# Substitutions in a nanobody against a bacterial plasmid stabilization protein

A tryptophan on a strand marked the hydrophobic part of the site on the target, a bacterial plasmid stabilization system protein. The site also included a charged loop and the start of a helix. The binder was a 119-residue nanobody, numbered sequentially.

Target: MYKIEVTKAFQEDIGRLDRKVARLVLDKAEWIAEHPEAARFPLRHMPEDLRGLHKYRAGDYRMFFWIAHERQHMVLYRVLHRSEAYRQLGL

Starting nanobody: QVQLVESGGGLVQAGGSLRLSCAASGSTAESLAMGWYRQAPGKQRELVATINSVGILTYADSVKGRFTISRDNAKNTVYLQMNSLKPEDTAVYYCRHVVLDGGRRVGYWGQGTQVTVSS

In silico complex, binder last:
């Protein structure tokens, strides 16, 4: 299982979610950390600071993260409502 | 507000080396990426090298094998080691630092440092 790291931004994002949604997001993150090969296709056309970023659906929310294979870490970046995700990412 | 202080530019003969440094100060905002861009007269600013928060490196094809980007997270400083310099590397080199500030991606640019490679 890859070690899960969280950014400050992710901590703030998840703190704004109701408990049921937060649980769903964290359960999915844990599953991906156990099966990191499932994150095969990072987002296309991303700015260089977001290169390698992955997206995963958790209900009406989108979880954004990186997989750092060399150190076997999963880094949780943001969790954003699908209707705000582009704007909140600055895209 | 982040302030970027670049150093290490100058005049060097072809085949020589320079090491650029860029220190970021003035904010505790979470860092997403640091890197270097360059702009020669009459050309668009282009990416040279970046390193993001998870250590993913990007290099322009024209500098691969000659330039090395590195970062000291404790000092919020990014470095560019430039070896085997060519006249085509002559440009103003700009440090860029992207942070999360209040949940927004905010990019900062340094003032630039001139690198001139003479034949």
């Amino acid at each position: 299982m890859y070690k899960i790291e969280v950014t400050k931004a992710f901590q703030e994002d998840i703190g704004r979610l109701d408990r049921k949604v937060a649980r769903l997001v964290l359960d999915k993150a844990e599953w991906i950390a156990e099966h990191p090969e499932a994150a095969r296709f990072p987002l296309r056309h991303m700015p260089e600071d977001l290169r390698g970023l992955h997206k995963y659906r958790a209900g009406d929310y989108r979880m954004f993260f990186w997989i750092a294979h060399e150190r076997q870490h999963m880094v949780l970046y943001r969790v954003l409502h699908r209707s705000e995700a582009y704007r909140q990412l600055g895209l | 507000q982040v302030q970027l202080v670049e150093s290490g530019g100058g005049l060097v003969q072809a085949g020589g080396s320079l090491r650029l440094s860029c220190a970021a100060s003035g904010s505790t905002a979470e860092s997403l990426a640091m890197g270097w861009y360059r702009q020669a007269p009459g050309k668009q600013r282009e990416l040279v090298a970046t390193i993001n928060s998870v250590g993913i490196l990007t290099y322009a094809d024209s500098v691969k094998g000659r330039f090395t980007i590195s970062r000291d997270n404790a000092k919020n400083t990014v470095y560019l080691q430039m070896n085997s310099l060519k006249p085509e590397d002559t440009a103003v080199y700009y440090c860029r630092h992207v942070v999360l500030d209040g949940g927004r991606r905010v990019g900062y640019w340094g003032q630039g440092t001139q690198v001139t490679v003479s034949s």

All structures and shifts in binding came from computation, not experiment. Each trial modified the incumbent, the best design up to that point, and was compared with it. Below, substituted residues belong to the nanobody and their contact partners to the target.

## Trial 1: N52Y and L57Q

In CDR2, Asn52 hydrogen-bonded to the backbone of target Arg51, while Leu57 had no steady partner. The variant came out far behind in the prediction. No reliable binding pose emerged, and the two substitutions could not be judged separately.

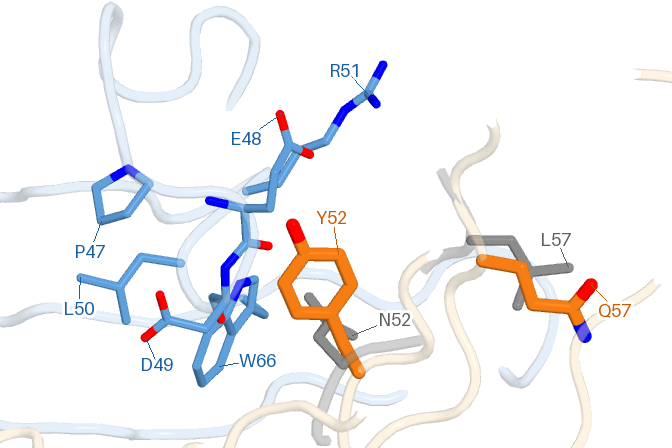
N52Y and L57Q on the earlier design's pose near target Asp49, Arg51 and Trp66, with old side chains gray, new ones orange and target residues blue. Here and below, any dashes link polar atoms that lie close in one sampled model; some don't hold up in repeat predictions, and the text doesn't count them.

## Trial 2: R105V

Arg105 in CDR3 formed a salt bridge with target Asp49, lay against Pro47 and Leu50, and hydrogen-bonded to the Gly90 backbone. Valine came out far behind in the prediction. The model could not place the nanobody confidently, probably because valine lacks arginine's charge and reach.

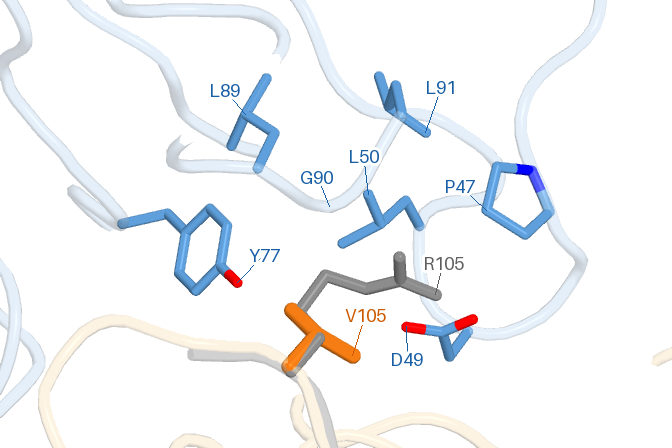
R105V on the earlier design's pose, with target Pro47, Asp49 and Leu50.

## Trial 3: R105W

Tryptophan replaced the same arginine, the partner of target Asp49. The prediction put this variant far behind too, with no dependable pose. Bulk apparently could not stand in for a flexible, positively charged side chain.

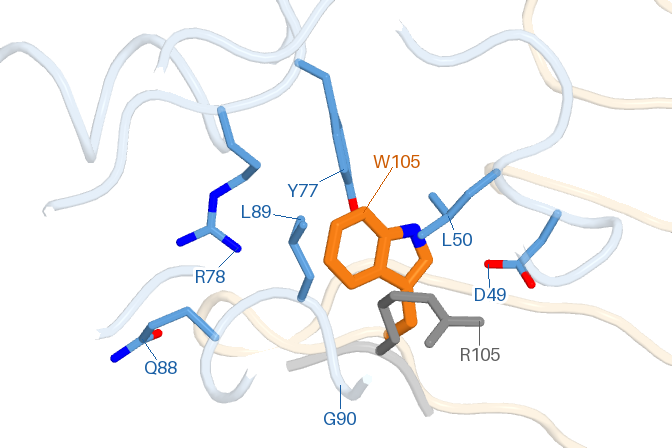
R105W on the earlier design's pose, with target Asp49, Leu50 and Tyr77.

## Trial 4: N52S

Serine replaced Asn52 and its amide, which bonded to the target's Arg51 backbone. The design fell far behind in the prediction and had no convincing pose. Serine can form hydrogen bonds, but may have been too short for this one.

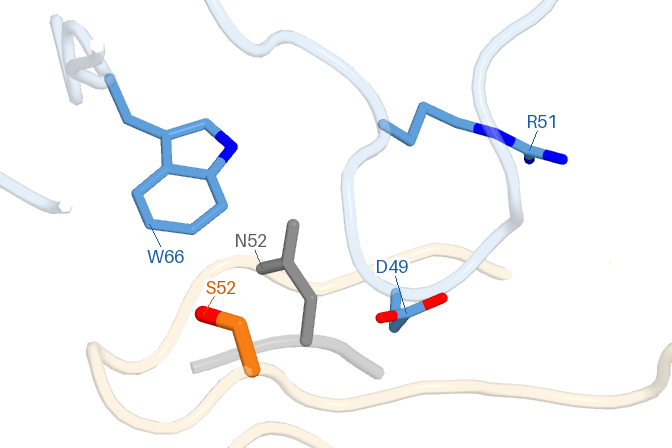
N52S with target Asp49, Arg51 and Trp66.

## Trial 5: N52R

Arginine was next tried in place of Asn52, at the same backbone contact. It came out far behind in the prediction, again with the pose unresolved. Since both shorter and longer replacements fared poorly, asparagine's particular geometry probably mattered.

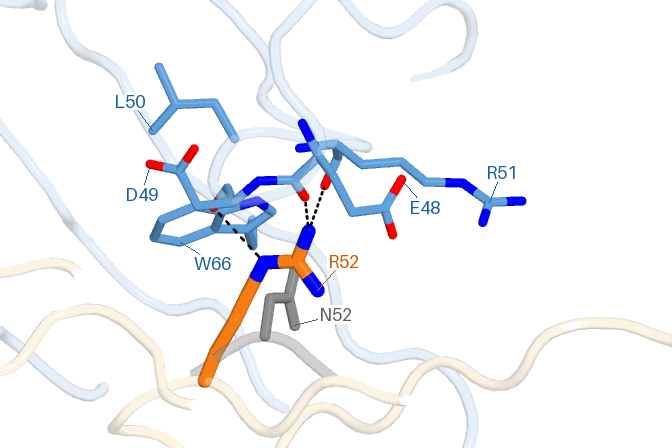
N52R with target Glu48, Asp49 and Arg51.

## Trial 6: E30D and V98K

Glu30 in CDR1 rested on target Thr7 and Lys8 and hydrogen-bonded to the backbone of Lys8 and Ala9. Val98 in CDR3 touched Asp49. The pair came out far ahead in the prediction, and the variant became the incumbent.

Asp30 kept the glutamate's contacts, while Lys98 formed salt bridges with both Glu48 and Asp49. The nanobody's Thr28 gained a backbone hydrogen bond to target Lys8, and its Leu100 reached Ala9. Charge pairing with the acidic loop was a plausible cause, although neither substitution was tested alone.

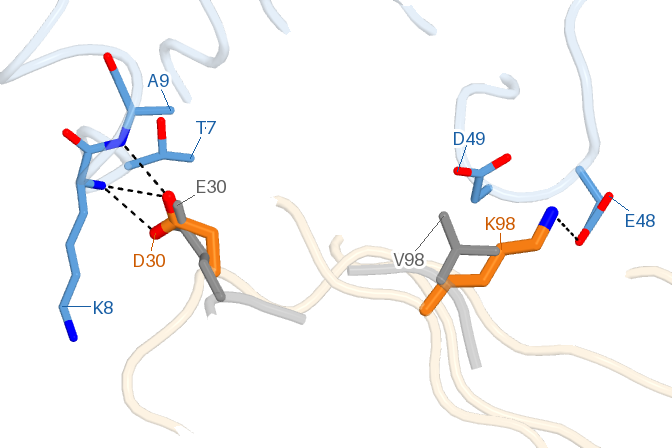
E30D and V98K with target Thr7, Lys8, Ala9, Glu48 and Asp49.

## Trial 7: L32S

Leu32 in CDR1 lay against target Tyr77. With serine, the design came out behind in the prediction. Ser32 only grazed Asp49, the pose shifted, and the nanobody's Thr28 and Asp30 lost hydrogen bonds to target Lys8. Serine was probably too small to support Tyr77, and new contacts along the charged loop did not appear to compensate.

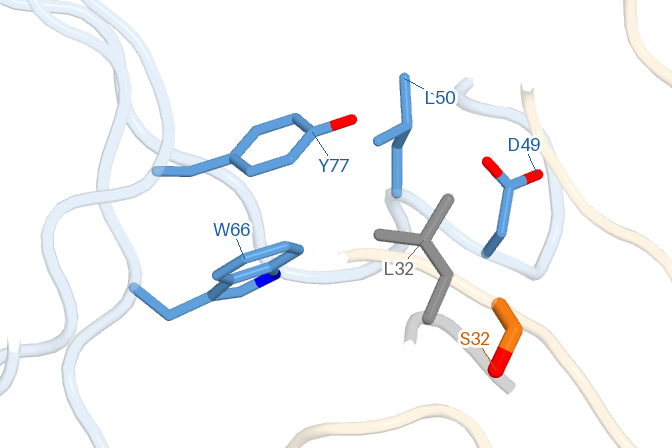
L32S with target Asp49 and Tyr77.

## Trial 8: A33K and L57W

Ala33 in CDR1 touched target Asp49, and Leu57 brushed Arg51. The prediction left the variant far behind the incumbent, without a trustworthy pose. Lysine might have crowded the acidic loop despite its complementary charge, but the tryptophan could also have been responsible.

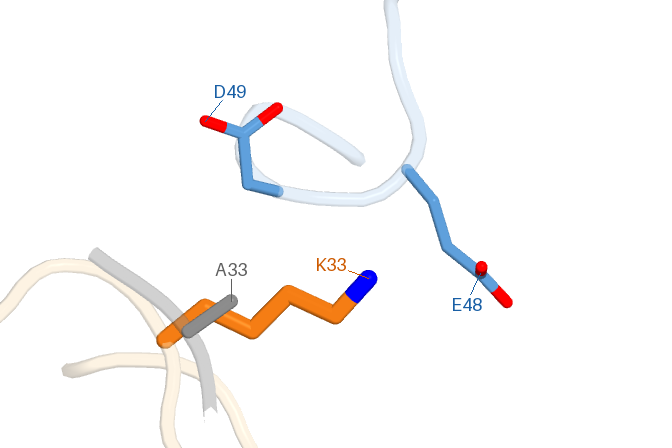
A33K with target Glu48 and Asp49.

## Trial 9: V54T

Val54 in CDR2 sat against target Trp66 and Val75. Threonine came out far behind in the prediction. It retained only Trp66, and the nanobody's Asn52 lost its packing against Asp49. Because threonine resembles valine in shape, the likely cost was placing a hydroxyl on a hydrophobic patch.

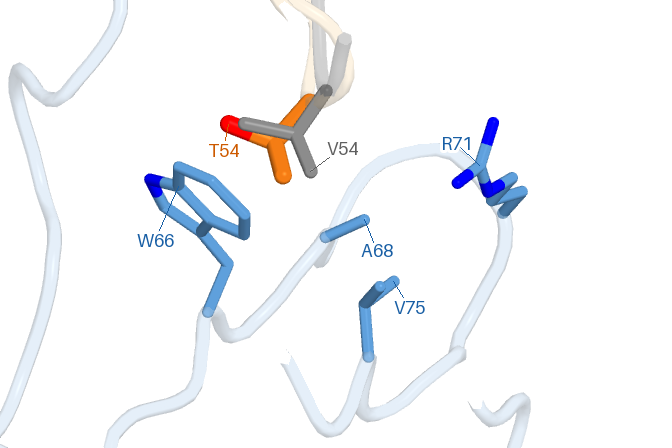
V54T with target Trp66 and Val75.

## Trial 10: S53H

Ser53 in CDR2 made only glancing contact with target Trp66 and Arg71. Histidine came out about level in the prediction, so the incumbent stayed. Its new hydrogen bond to Glu5, perhaps too peripheral to matter, brought no evident gain.

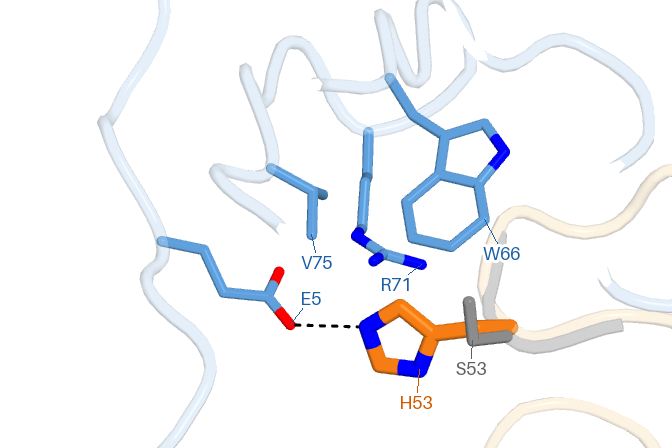
S53H with target Glu5, Trp66 and Arg71.

## Trial 11: L32R

Arginine replaced Leu32, the neighbor of target Tyr77. The prediction had the two designs roughly even, and leucine was kept. Arg32 formed a salt bridge with Asp49 and a hydrogen bond to Tyr77, but the pose shifted and the nanobody's Thr28 and Asp30 lost their bonds to Lys8. Gains at the loop may have offset losses at the helix.

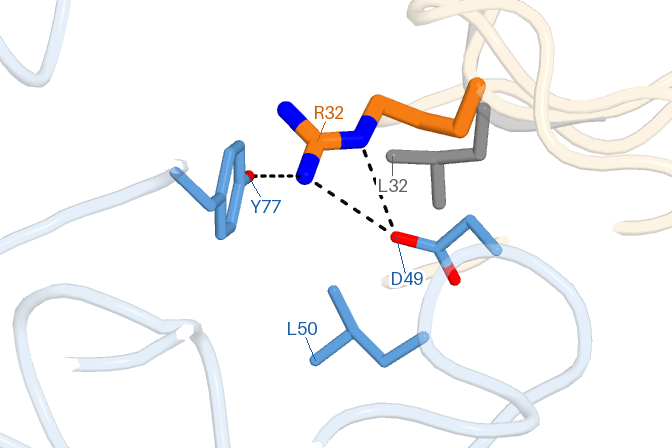
L32R with target Asp49 and Tyr77, the old binder laid onto the new pose.

## Trial 12: T58Y

Thr58 in CDR2 hydrogen-bonded to target Arg51. Tyrosine came out neither ahead nor behind in the prediction and was not adopted. It packed against Arg51 instead, in a shifted pose where the nanobody's Asn52 gained a bond to the Asp49 backbone while Thr28 and Asp30 lost theirs to Lys8. The exchange seemed to balance out.

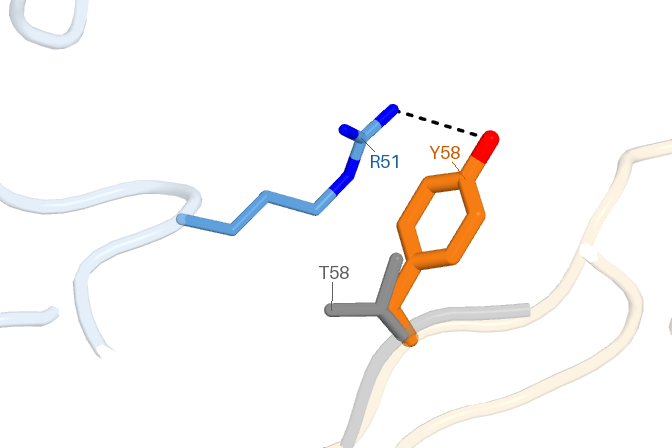
T58Y with target Arg51, the old binder laid onto the new pose.

## Trial 13: D30S and G103L

Asp30 engaged target Thr7, Lys8 and Ala9, whereas Gly103 in CDR3 scarcely met Arg78 and Gln88. This variant came out behind in the prediction. Leu103 packed against Ala9 and Arg78, but Ser30 had no stable contact, and the nanobody's Thr28 and Arg105 each lost a hydrogen bond. Removing an acidic group from the start of the helix may have been costly, though its effect was not isolated.

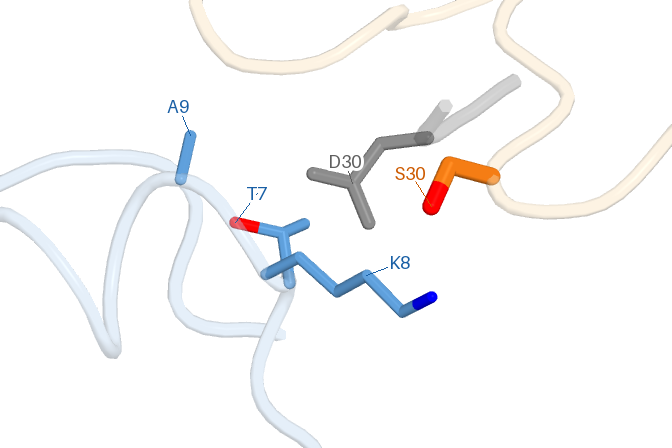
D30S with target Thr7, Lys8 and Ala9.

## Trial 14: V54I

Isoleucine added one carbon to Val54, which contacted target Trp66 and Val75. It came out ahead in the prediction and was carried into the new incumbent. Ile54 packed against Trp66 and Ala68, probably filling the patch better while keeping valine's branched, nonpolar character.

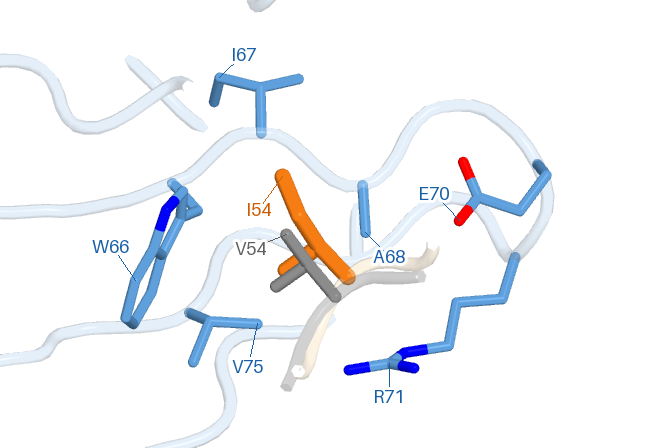
V54I with target Trp66, Ala68 and Val75.

## Trial 15: L32P and I56F

Leu32 touched target Tyr77, and Ile56 in CDR2 lay along Arg51. Together the substitutions came out far behind in the prediction, leaving no credible pose. Proline might have distorted CDR1, or phenylalanine might have crowded Arg51.

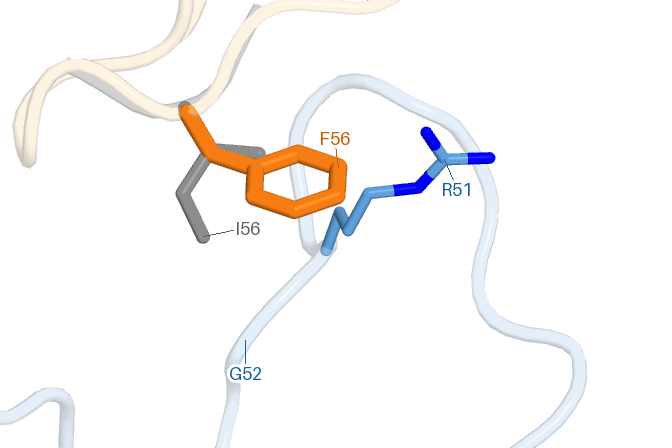
I56F on the earlier design's pose, with target Arg51 and Gly52.

## Trial 16: I54M and R105N

Ile54 contacted target Trp66 and Ala68, while Arg105 paired with Asp49 and rested on Leu50. The variant trailed far behind in the prediction, and its pose was uncertain. This matched the earlier losses of Arg105, so methionine's own effect remained unknown.

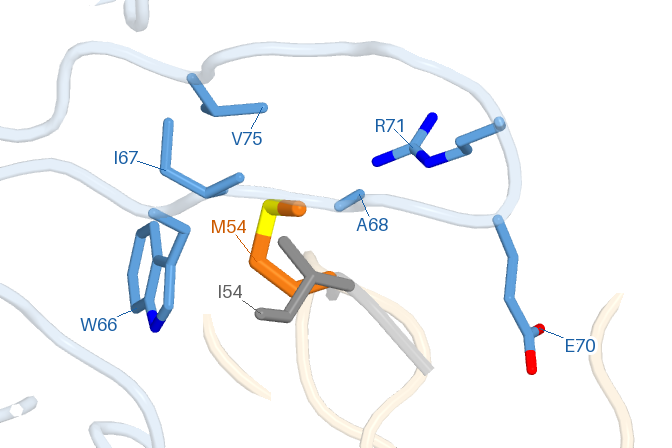
I54M with target Trp66 and Ala68.

## Trial 17: I54L and L100Y

Ile54 lay on target Trp66 and Ala68, and Leu100 in CDR3 on Ala9 and Tyr77. The combination came out far behind in the prediction. Both new residues kept those partners, and Tyr100 added packing and a hydrogen bond with Arg78. The contacts did not explain the decline.

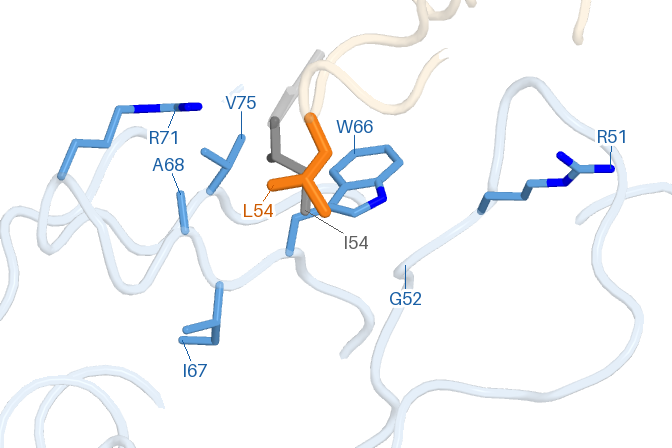
I54L with target Trp66 and Ala68.

## Trial 18: A33S

Serine added a hydroxyl to Ala33, which touched target Asp49. The design came out ahead in the prediction and replaced the incumbent. Ser33 kept that contact and hydrogen-bonded to Glu48, as did the nanobody's Thr50. A small donor probably satisfied the carboxylate without crowding the loop.

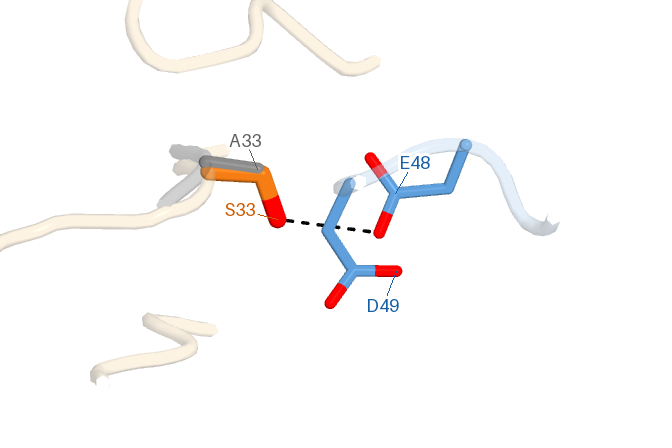
A33S with target Glu48 and Asp49.

## Final design and the target's preferences

The best design carried E30D, A33S, V54I and V98K. It came out far ahead of the starting nanobody in the prediction, with a confidently modelled interface.

Final nanobody: QVQLVESGGGLVQAGGSLRLSCAASGSTADSLSMGWYRQAPGKQRELVATINSIGILTYADSVKGRFTISRDNAKNTVYLQMNSLKPEDTAVYYCRHKVLDGGRRVGYWGQGTQVTVSS

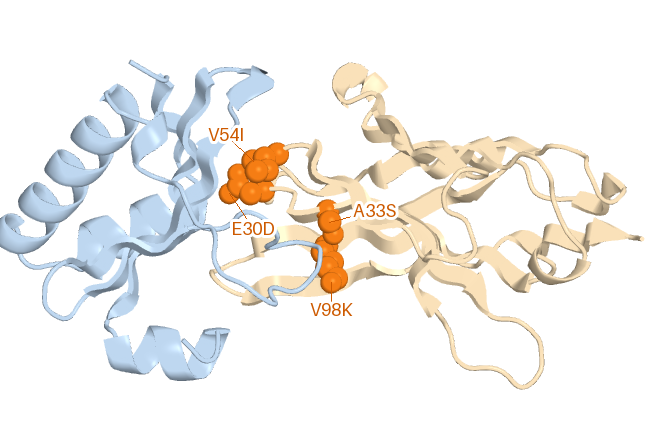
The final complex, with the target pale blue, the binder pale orange and side chains that differ from the start as orange spheres.

At the target's Glu48 and Asp49, the predictions favored positive charge and small hydrogen-bond donors: the nanobody's Arg105 and Ser33, and probably Lys98. The backbone of target Arg51 called for asparagine at nanobody position 52. The patch around target Trp66 favored a branched, nonpolar residue at position 54, with isoleucine ahead of valine. Target Tyr77 accepted leucine or arginine at position 32, and the helix beginning near Lys8 appeared to prefer an acidic residue at position 30.

The predictions argued against replacing the nanobody's Asn52 or Arg105, putting a hydroxyl at position 54, or shrinking position 32 to serine. They also gave little reason to pursue new contacts that came at the expense of the hydrogen bonds to target Lys8.